A site built from small nonpolar side chains and stretches of loop, with a few charges among them, poses a double chemical problem: a binder has to cover a hydrophobic surface while finding partners for the polar groups it buries along the way. The target here was pyridoxamine 5'-phosphate oxidase from Actinomycetes, and the binder was a helical miniprotein of 68 residues. All structures were computed, and the effects on binding were estimated from them without any experimental test.

Target sequence: MTAARDLKELSEAEALRRLASVPFGRVVFTLHALPAVRPVNHVVADGRVVIRTNPGTVLSKEVAPAAAVVAFEADDLDPYERLGWSVIVTGIARPVTDQEEAERFKKLLQPWVQGGMDQVISIQPEIVNGFELVPLDDAS

Starting binder sequence: GFSEEEVDEVVRILREEGDEAAFRRLKGFASKEEWYEFRGRLIERYERGEVSLSDVYRVQTLIARLAQ

Backbone model:
């Protein structure tokens, strides 16, 4: 029998550390006046969530003309143990335009993709919400 | 480009008259490129503490309606 769990709120610092511990999440953005969600690889660097996408994608087109408000979610939830965490960041997405910075981030964002014209987008966290499912004995 | 007065006017309309009034004012701008530029200007205002993130998101949503 799987034991009952409690919900614990994460501080911003704890939430950002959890985001840094996993290799991908989901970006939530506005597309044609509707919500859109895309899985993306990410890293956490310099207090920002940094993602890599191809130029010409809908996400890149939404951000490339100017900054935009987006959300980013990542989690590590075990459906059998019912333990783990989830974090949602609401923030400002911008293209990374400095070439040296963009290349550094591309190297951090796993090299399944060889060269080419890749778009790097940074998301500055403005609102950070996280929760953790813990064993009931830790909920006191 | 947008004057600071034009940005102020849209923010005032949004806060005092609501989203549909702001939509009508934004609709008077000429192009998608100008709406995106306006979004960027509003985010700069947010970063200076002059508007809220929700103000920015409300306008972002209105611009997305205009641009589709």
């Amino acid at each position: 029998m799987t034991a009952a769990r409690d919900l614990k709120e994460l501080s911003e610092a704890e939430a950002l550390r959890r985001l840094a511990s996993v290799p991908f999440g989901r970006v939530v953005f506005t597309l044609h006046a509707l919500p859109a969600v895309r899985p993306v690889n990410h890293v956490v660097a310099d207090g920002r969530v940094v993602i890599r996408t191809n130029p010409g994608t809908v996400l890149s087109k939404e951000v490339a003309p100017a900054a935009a408000v987006v959300a980013f979610e990542a989690d590590d939830l075990d459906p059998y143990e019912r333990l783990g965490w989830s974090v949602i960041v609401t923030g400002i997405a911008r293209p990374v335009t400095d070439q040296e910075e963009a290349e550094r981030f591309k190297k951090l964002l796993q090299p399944w993709v060889q060269g080419g014209m890749d778009q790097v987008i940074s998301i500055q966290p403005e609102i950070v919400n996280g929760f953790e499912l813990v064993p009931l004995d830790d909920a006191s | 480009g947008f004057s600071e007065e034009e940005v102020d006017e849209v923010v005032r309309i949004l806060r005092e008259e609501g989203d549909e009034a702001a939509f009508r004012r934004l609709k008077g701008f000429a192009s998608k490129e100008e709406w995106y530029e306006f979004r960027g200007r509003l985010i700069e205002r947010y970063e200076r503490g002059e508007v809220s993130l929700s103000d920015v998101y409300r306008v972002q949503t209105l611009i997305a309606r205009l641009a589709q």

In the starting model, the binder engaged the target mainly through its third and fourth helices. From helix 3, R39 hydrogen-bonded to the backbone of target E62, A66 and A67 and formed a salt bridge with E62. Binder Y36 lay against target P65, and binder I43 rested on target A67, A68 and I92. Further along, binder Y46 met target I92 and hydrogen-bonded to E126, while binder E47 paired with target R94. From helix 4, L53, V56, Y57 and Q60 gathered around target V69. The binder's A64, R65 and terminal Q68 reached the target loop carrying H32 and A33.

The first mutant carried T61V in helix 4, and predicted affinity rose. The threonine had made no persistent contact with the target, whereas the valine just grazed target A33. The two side chains have nearly the same shape, with a methyl in place of a hydroxyl, so the gain may have come from offering alanine a more nonpolar neighbor, although the contact was marginal. This mutant became the current lead.

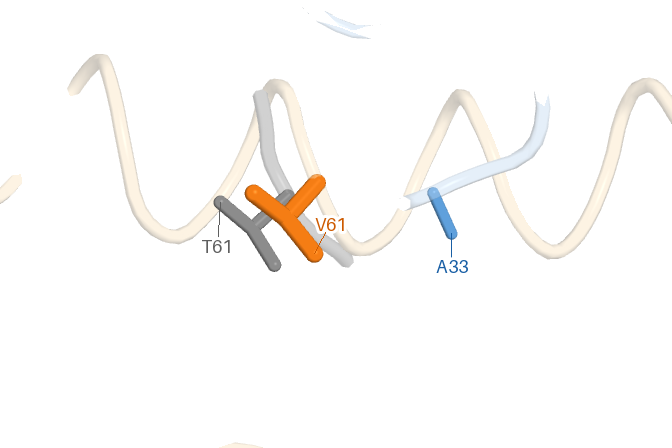
Binder T61V beside target A33, with the old side chain in gray, the new one in orange and target residues in blue. These views use one predicted model apiece and draw its polar contacts as dashes; only those that persist from model to model count as bonds in the text.

With Y36E, G40P, L53N and A64L together, predicted affinity fell sharply. The mutant could not be placed reliably on the target, so its new contacts were unknown. In the lead, binder Y36 had covered target P65, L53 had touched V69 and I127, and A64 had faced A33. Glutamate and asparagine are poor substitutes on such nonpolar surfaces, and a proline at binder position 40, close to target A66, could have distorted helix 3. Any of these might have contributed.

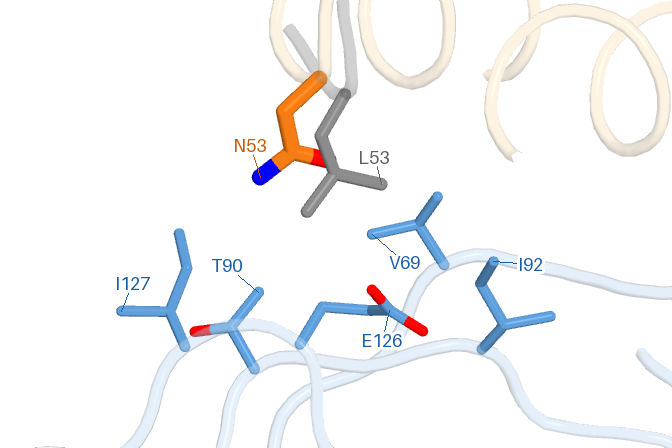
L53N, with the mutant overlaid on the earlier design's pose, near target V69, T90, I92, E126 and I127.

Combining V7I, A30G, R48A and Q68S raised predicted affinity. Binder positions 7, 30 and 48 had no lasting contact with the target before or after, and the terminal serine lay against target H32 as the glutamine had. The contacts therefore did not explain the gain, and no single substitution could be credited. All four joined T61V in the current lead, where binder V61 now rested on target A33 and binder Q60 also hydrogen-bonded to target T30.

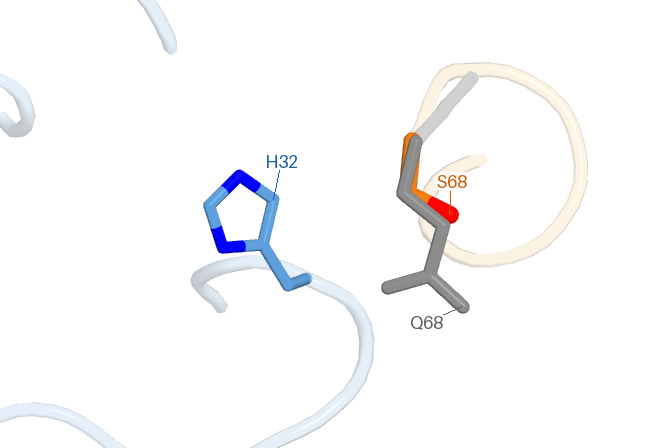
Binder Q68S next to target H32.

R39I, Y57W, Q60F and S68Y came next, and brought a large fall in predicted affinity. No dependable binding mode emerged. Isoleucine could not supply the side-chain hydrogen bonds that binder R39 had made to the target backbone, nor could phenylalanine supply those from binder Q60 to target T30 and the V69 backbone. The larger rings at binder positions 57 and 68 also needed room beside target V69 and H32. Burying polar groups without partners was one plausible cost.

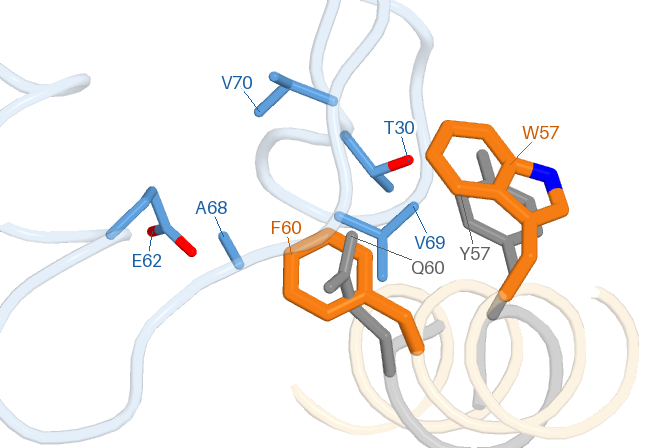
Q60F and Y57W with target T30, E62, A68, V69 and V70.

V59I, in helix 4, left predicted affinity essentially unchanged. Neither valine nor isoleucine made steady contact with the target, so the extra carbon apparently had nothing to offer the interface. The current lead kept its valine.

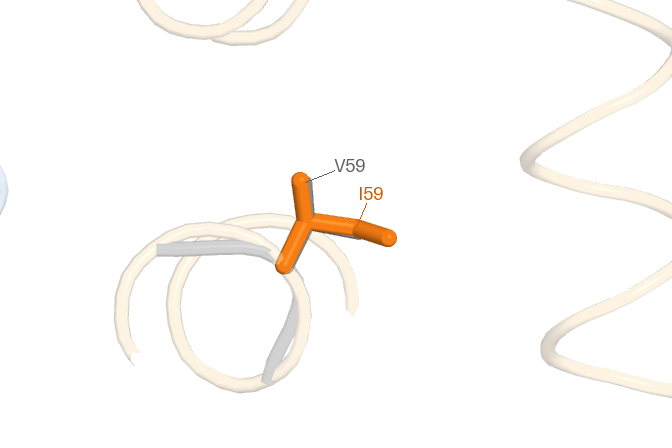
Binder V59I, with no target residue near enough to be drawn.

Predicted affinity fell steeply for the mutant bearing I43F, E47L, L53A and V61L. Its position on the target was uncertain, leaving only the old contacts to reason from. Phenylalanine put a rigid ring where binder I43 had fitted against target A67, A68 and I92, while alanine shortened the side chain that had reached target V69 and I127. E47L removed the partner of target R94, and V61L added bulk beside target A33. All the new residues were nonpolar, but that evidently did not make up for altered shapes or a missing charge.

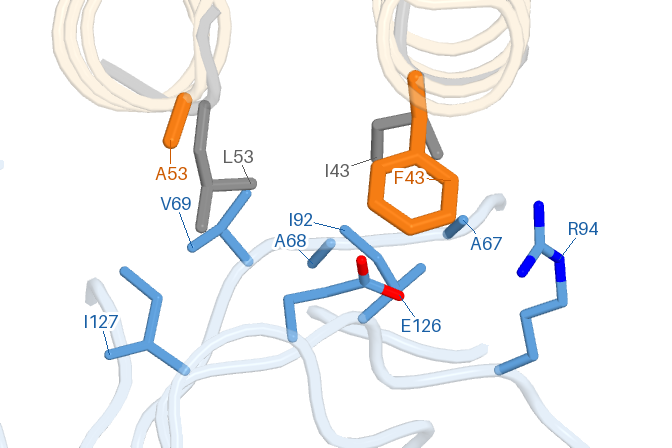
I43F and L53A, superimposed on the earlier design's pose, with target A67, A68, V69, I92, R94, E126 and I127.

I43E on its own lowered predicted affinity greatly, and the model no longer settled on a binding mode. Here the effect belonged to one position. The isoleucine had lain on the hydrocarbon surface of target A67, A68 and I92, where a carboxylate would have to give up water with little in return. Target R94 was nearby, but any attraction to it was apparently insufficient.

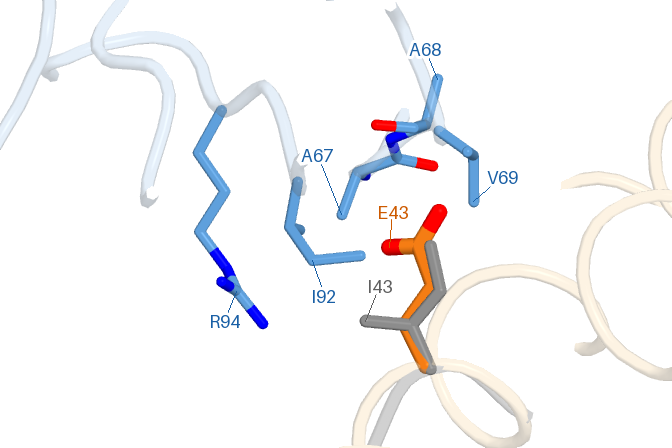
I43E, mapped onto the earlier design's pose, with target A67, A68, V69, I92 and R94.

A mutant with R39L, I43L, Y46R and A64Y showed a large fall in predicted affinity. It had no trustworthy docked arrangement. Leucine at binder position 43 kept the hydrophobic character but moved the branch point, and leucine at 39 gave up the hydrogen bonds to the target backbone. Arginine at 46 might in principle have paired with target E126, but it replaced a tyrosine that both hydrogen-bonded to that residue and covered target I92. Tyrosine at 64 was also far larger than the alanine facing target A33.

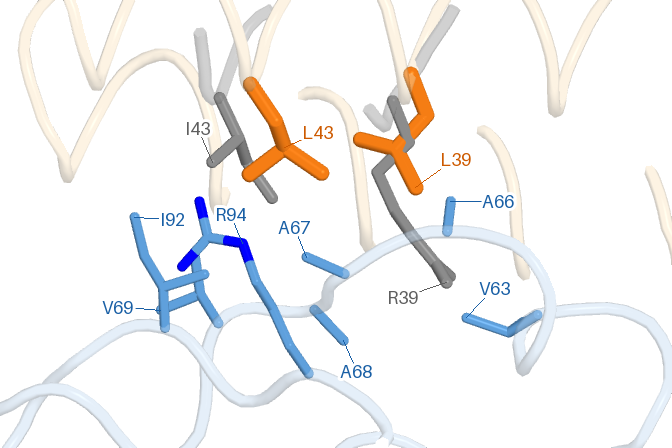
I43L and R39L with target V63, A66, A67, A68, V69, I92 and R94.

After S3T, predicted affinity stayed about the same. This residue sat in the binder's N-terminal loop and did not engage the target as either serine or threonine. The substitution was not carried forward.

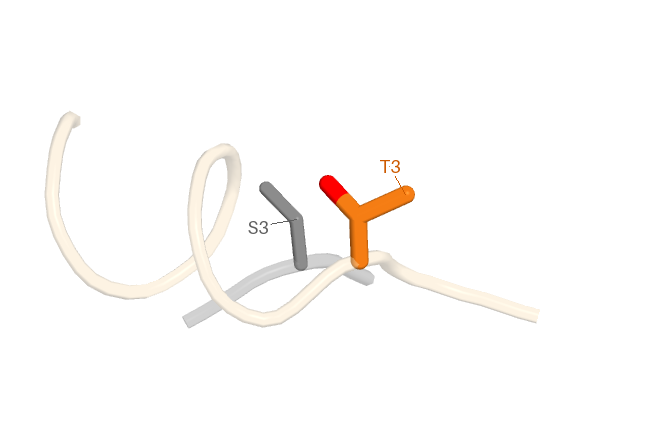
Binder S3T, with no target residue within drawing range.

The combination of R39Y, I43L, L53I and Q60S made predicted affinity fall a long way. The complex could not be modeled with confidence. Swapping the leucine and isoleucine isomers changed the shapes presented to target I92 and V69 without changing their size. Meanwhile, tyrosine offered only a hydroxyl in place of the guanidinium of binder R39, and serine was probably too short to span target T30 and V69 as binder Q60 had. The packing and polar changes could not be separated.

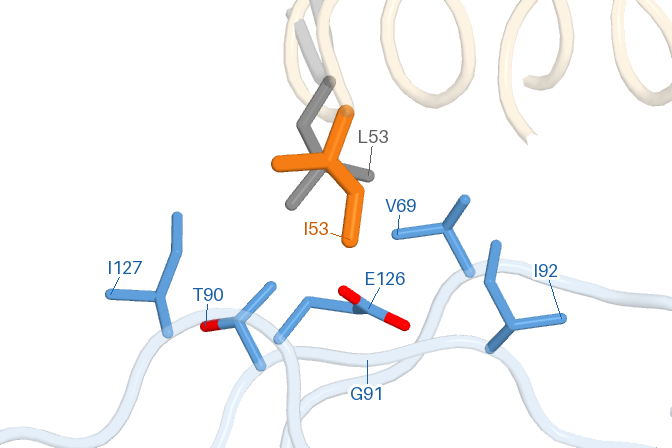
L53I with target V69, T90, G91, I92, E126 and I127.

R39K, I43Q, L53W and A64G likewise sent predicted affinity steeply down, with no credible placement on the target. Lysine retained the charge of binder R39 but lacked its broad, planar array of hydrogen-bond donors. Glutamine brought a polar amide to the nonpolar patch around target I92, and tryptophan may have crowded target V69 and I127. Glycine removed the methyl that had touched target A33 and could also have loosened helix 4.

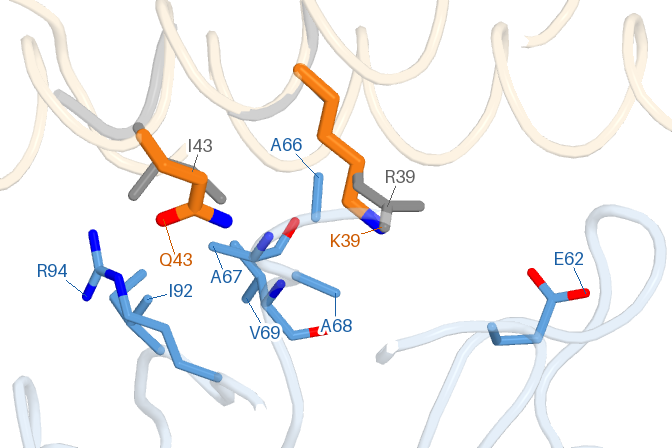
R39K and I43Q, laid over the earlier design's pose, with target E62, A66, A67, A68, V69, I92 and R94.

The single substitution I43K caused a large fall in predicted affinity, again leaving the binding mode unresolved. Lysine would have brought a positive charge to the surface of target A67, A68 and I92, not far from R94. Since glutamate had also been costly here, the likelier explanation was the loss of a fitted nonpolar side chain, whichever charge replaced it.

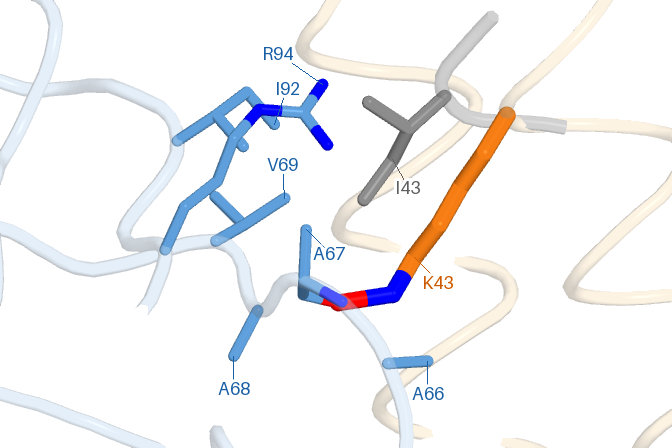
I43K with target A66, A67, A68, V69, I92 and R94.

When L53H, V56M, V61L and R65Y were introduced along helix 4, predicted affinity fell heavily. The mutant's contacts could not be assigned with confidence. Binder L53 and V56 had both pressed against target V69, and they gave way to a polar ring and a longer, flexible chain. Binder V61 and R65 had both bordered target A33. Reshaping both patches at once may have kept the helix from lying flush.

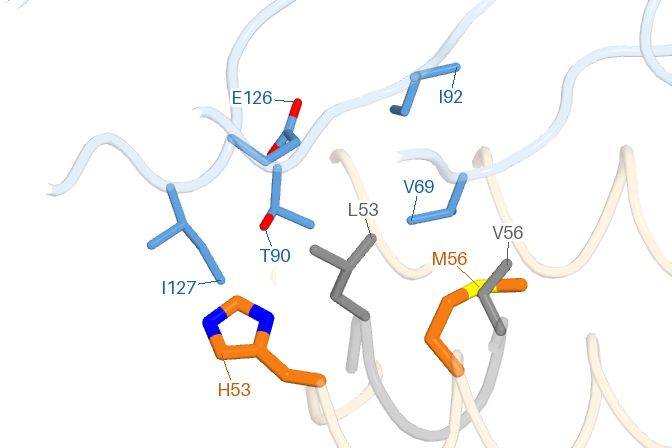
L53H and V56M with target V69, T90, I92, E126 and I127.

For R39K, Q60N, A64N and S68T, the fall in predicted affinity was large. This time the new contacts could be read. Binder K39 kept the hydrogen bond to the backbone of target A67 but lost those to E62 and A66, along with the contact with A68. The shorter N60 still bonded to the target V69 backbone, but lost the bond to T30 and the packing against A68 and V69. Binder I43 also came away from target A68, while T68 stayed against target H32.

There were gains as well. Binder N64 hydrogen-bonded to target E62 and to the backbone of T30, H32 and A33, and binder Y36 picked up a contact with target A66. These apparently did not compensate for the losses around target A68, a reminder that new hydrogen bonds need not improve a design when each replaces a bond to water.

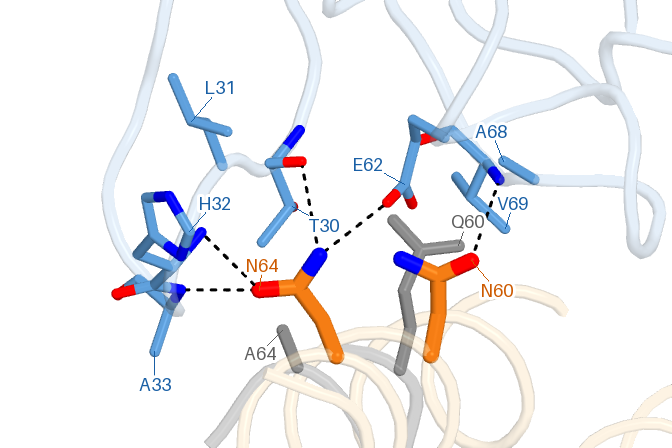
Q60N and A64N with target T30, L31, H32, A33, E62, A68 and V69.

Predicted affinity fell far below that of the current lead with I43L, E47K, Y57L and V61Y. No well-defined complex was obtained. E47K turned the salt bridge with target R94 into a likely repulsion, right beside the reshaped binder residue 43. On helix 4, leucine replaced the ring that had lain on target V69, and a tyrosine took the place of the compact valine at target A33. The charge reversal was an obvious suspect, but it was not tested alone.

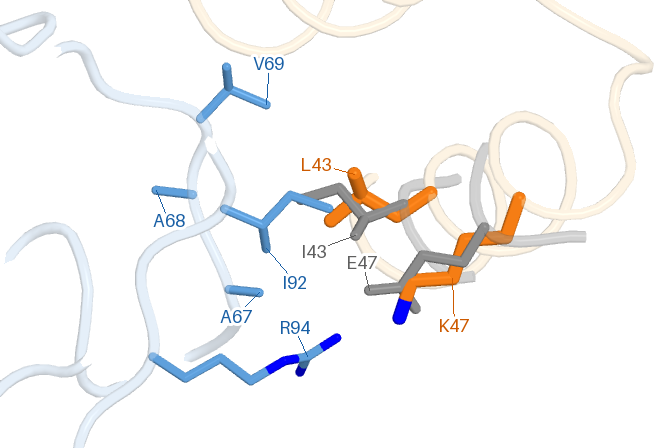
I43L and E47K with target A67, A68, V69, I92 and R94.

The mutant combining I43A, L53I, Q60N and R65L also gave a steep fall in predicted affinity, and its orientation on the target remained in doubt. Alanine kept binder position 43 nonpolar but probably left a gap over target I92. Asparagine again shortened the reach of binder position 60, while the other two substitutions altered the surfaces facing target V69, I127 and A33.

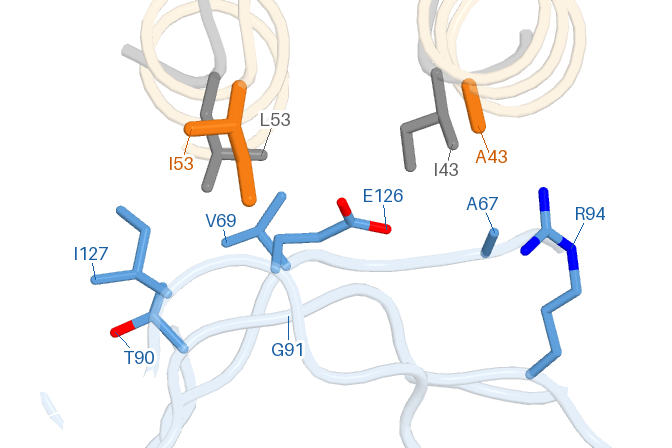
L53I and I43A with target A67, V69, T90, G91, R94, E126 and I127.

With R39W alone, predicted affinity fell sharply. The tryptophan hydrogen-bonded to the backbone of target A67, but the bonds to E62 and A66 and the contact with A68 disappeared. The effects spread: binder Y36 gained contacts with target K61 and V63, while binder I43 lost A68 and I92, and binder S68 lost H32. The bulky indole seemed to have shifted the binder. Like lysine, it reproduced only part of the arginine's bonding, which suggested that this loop suited a side chain able to donate in several directions at once.

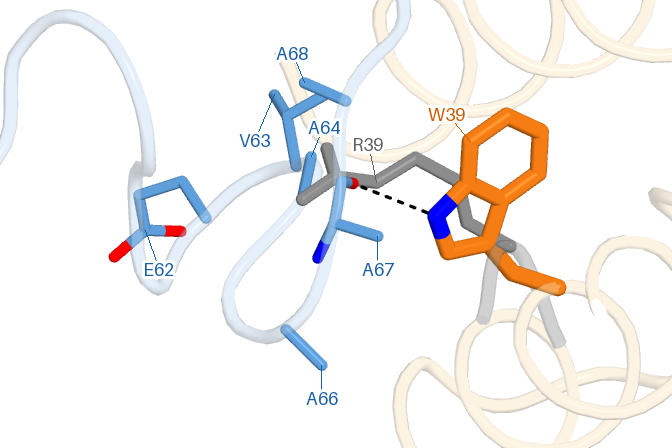
R39W with target E62, V63, A64, A66, A67 and A68.

Y57F, Q60N, V61G and R65Q together produced a large fall in predicted affinity, without a convincing bound arrangement. Phenylalanine preserved the ring that had faced target V69, but asparagine shortened the link to target T30 and V69. Glycine removed the valine side chain beside target A33 and may have destabilized helix 4, and glutamine changed another neighbor of that alanine. The individual costs remained unknown.

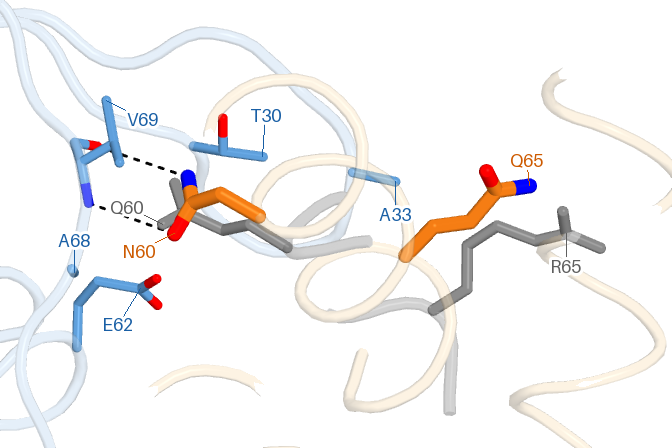
Q60N and R65Q with target T30, A33, E62, A68 and V69.

The best design overall was the one carrying V7I, A30G, R48A, T61V and Q68S. Its predicted affinity was higher than that of the starting binder, and its interface was modeled with confidence.

Final binder sequence: GFSEEEIDEVVRILREEGDEAAFRRLKGFGSKEEWYEFRGRLIERYEAGEVSLSDVYRVQVLIARLAS

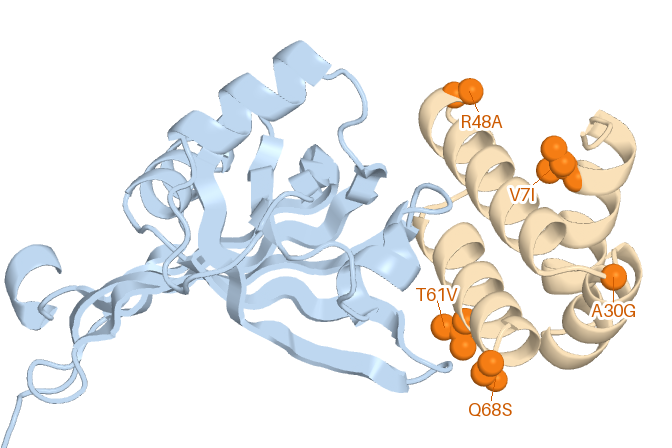
The final complex, with the target in pale blue, the binder in pale orange and side chains that differ from the start as orange spheres.

For this target, the predictions favored a closely fitted nonpolar center bordered by polar side chains of the right reach. The clearest evidence concerned binder positions 39 and 43: arginine to bond with the target backbone at E62, A66 and A67, and isoleucine to cover target A67, A68 and I92. Tryptophan at 39, or either charge at 43, was enough by itself to lower predicted affinity greatly. At binder position 61, valine was preferred to threonine beside target A33.

The remaining preferences rested on contacts and combined substitutions, and were less certain. They favored keeping binder L53, V56 and Y57 around target V69, with Q60 long enough to link target T30 and the V69 backbone. They also favored tyrosine at binder position 46 for target I92 and E126, an acid at 47 opposite target R94, and the contacts of binder Y36 with target P65 and of binder A64 and R65 with target A33. The changes to avoid were charges on the nonpolar patch, large alterations in bulk at snug positions, and replacements that shortened or removed the side chains bonding to the target backbone.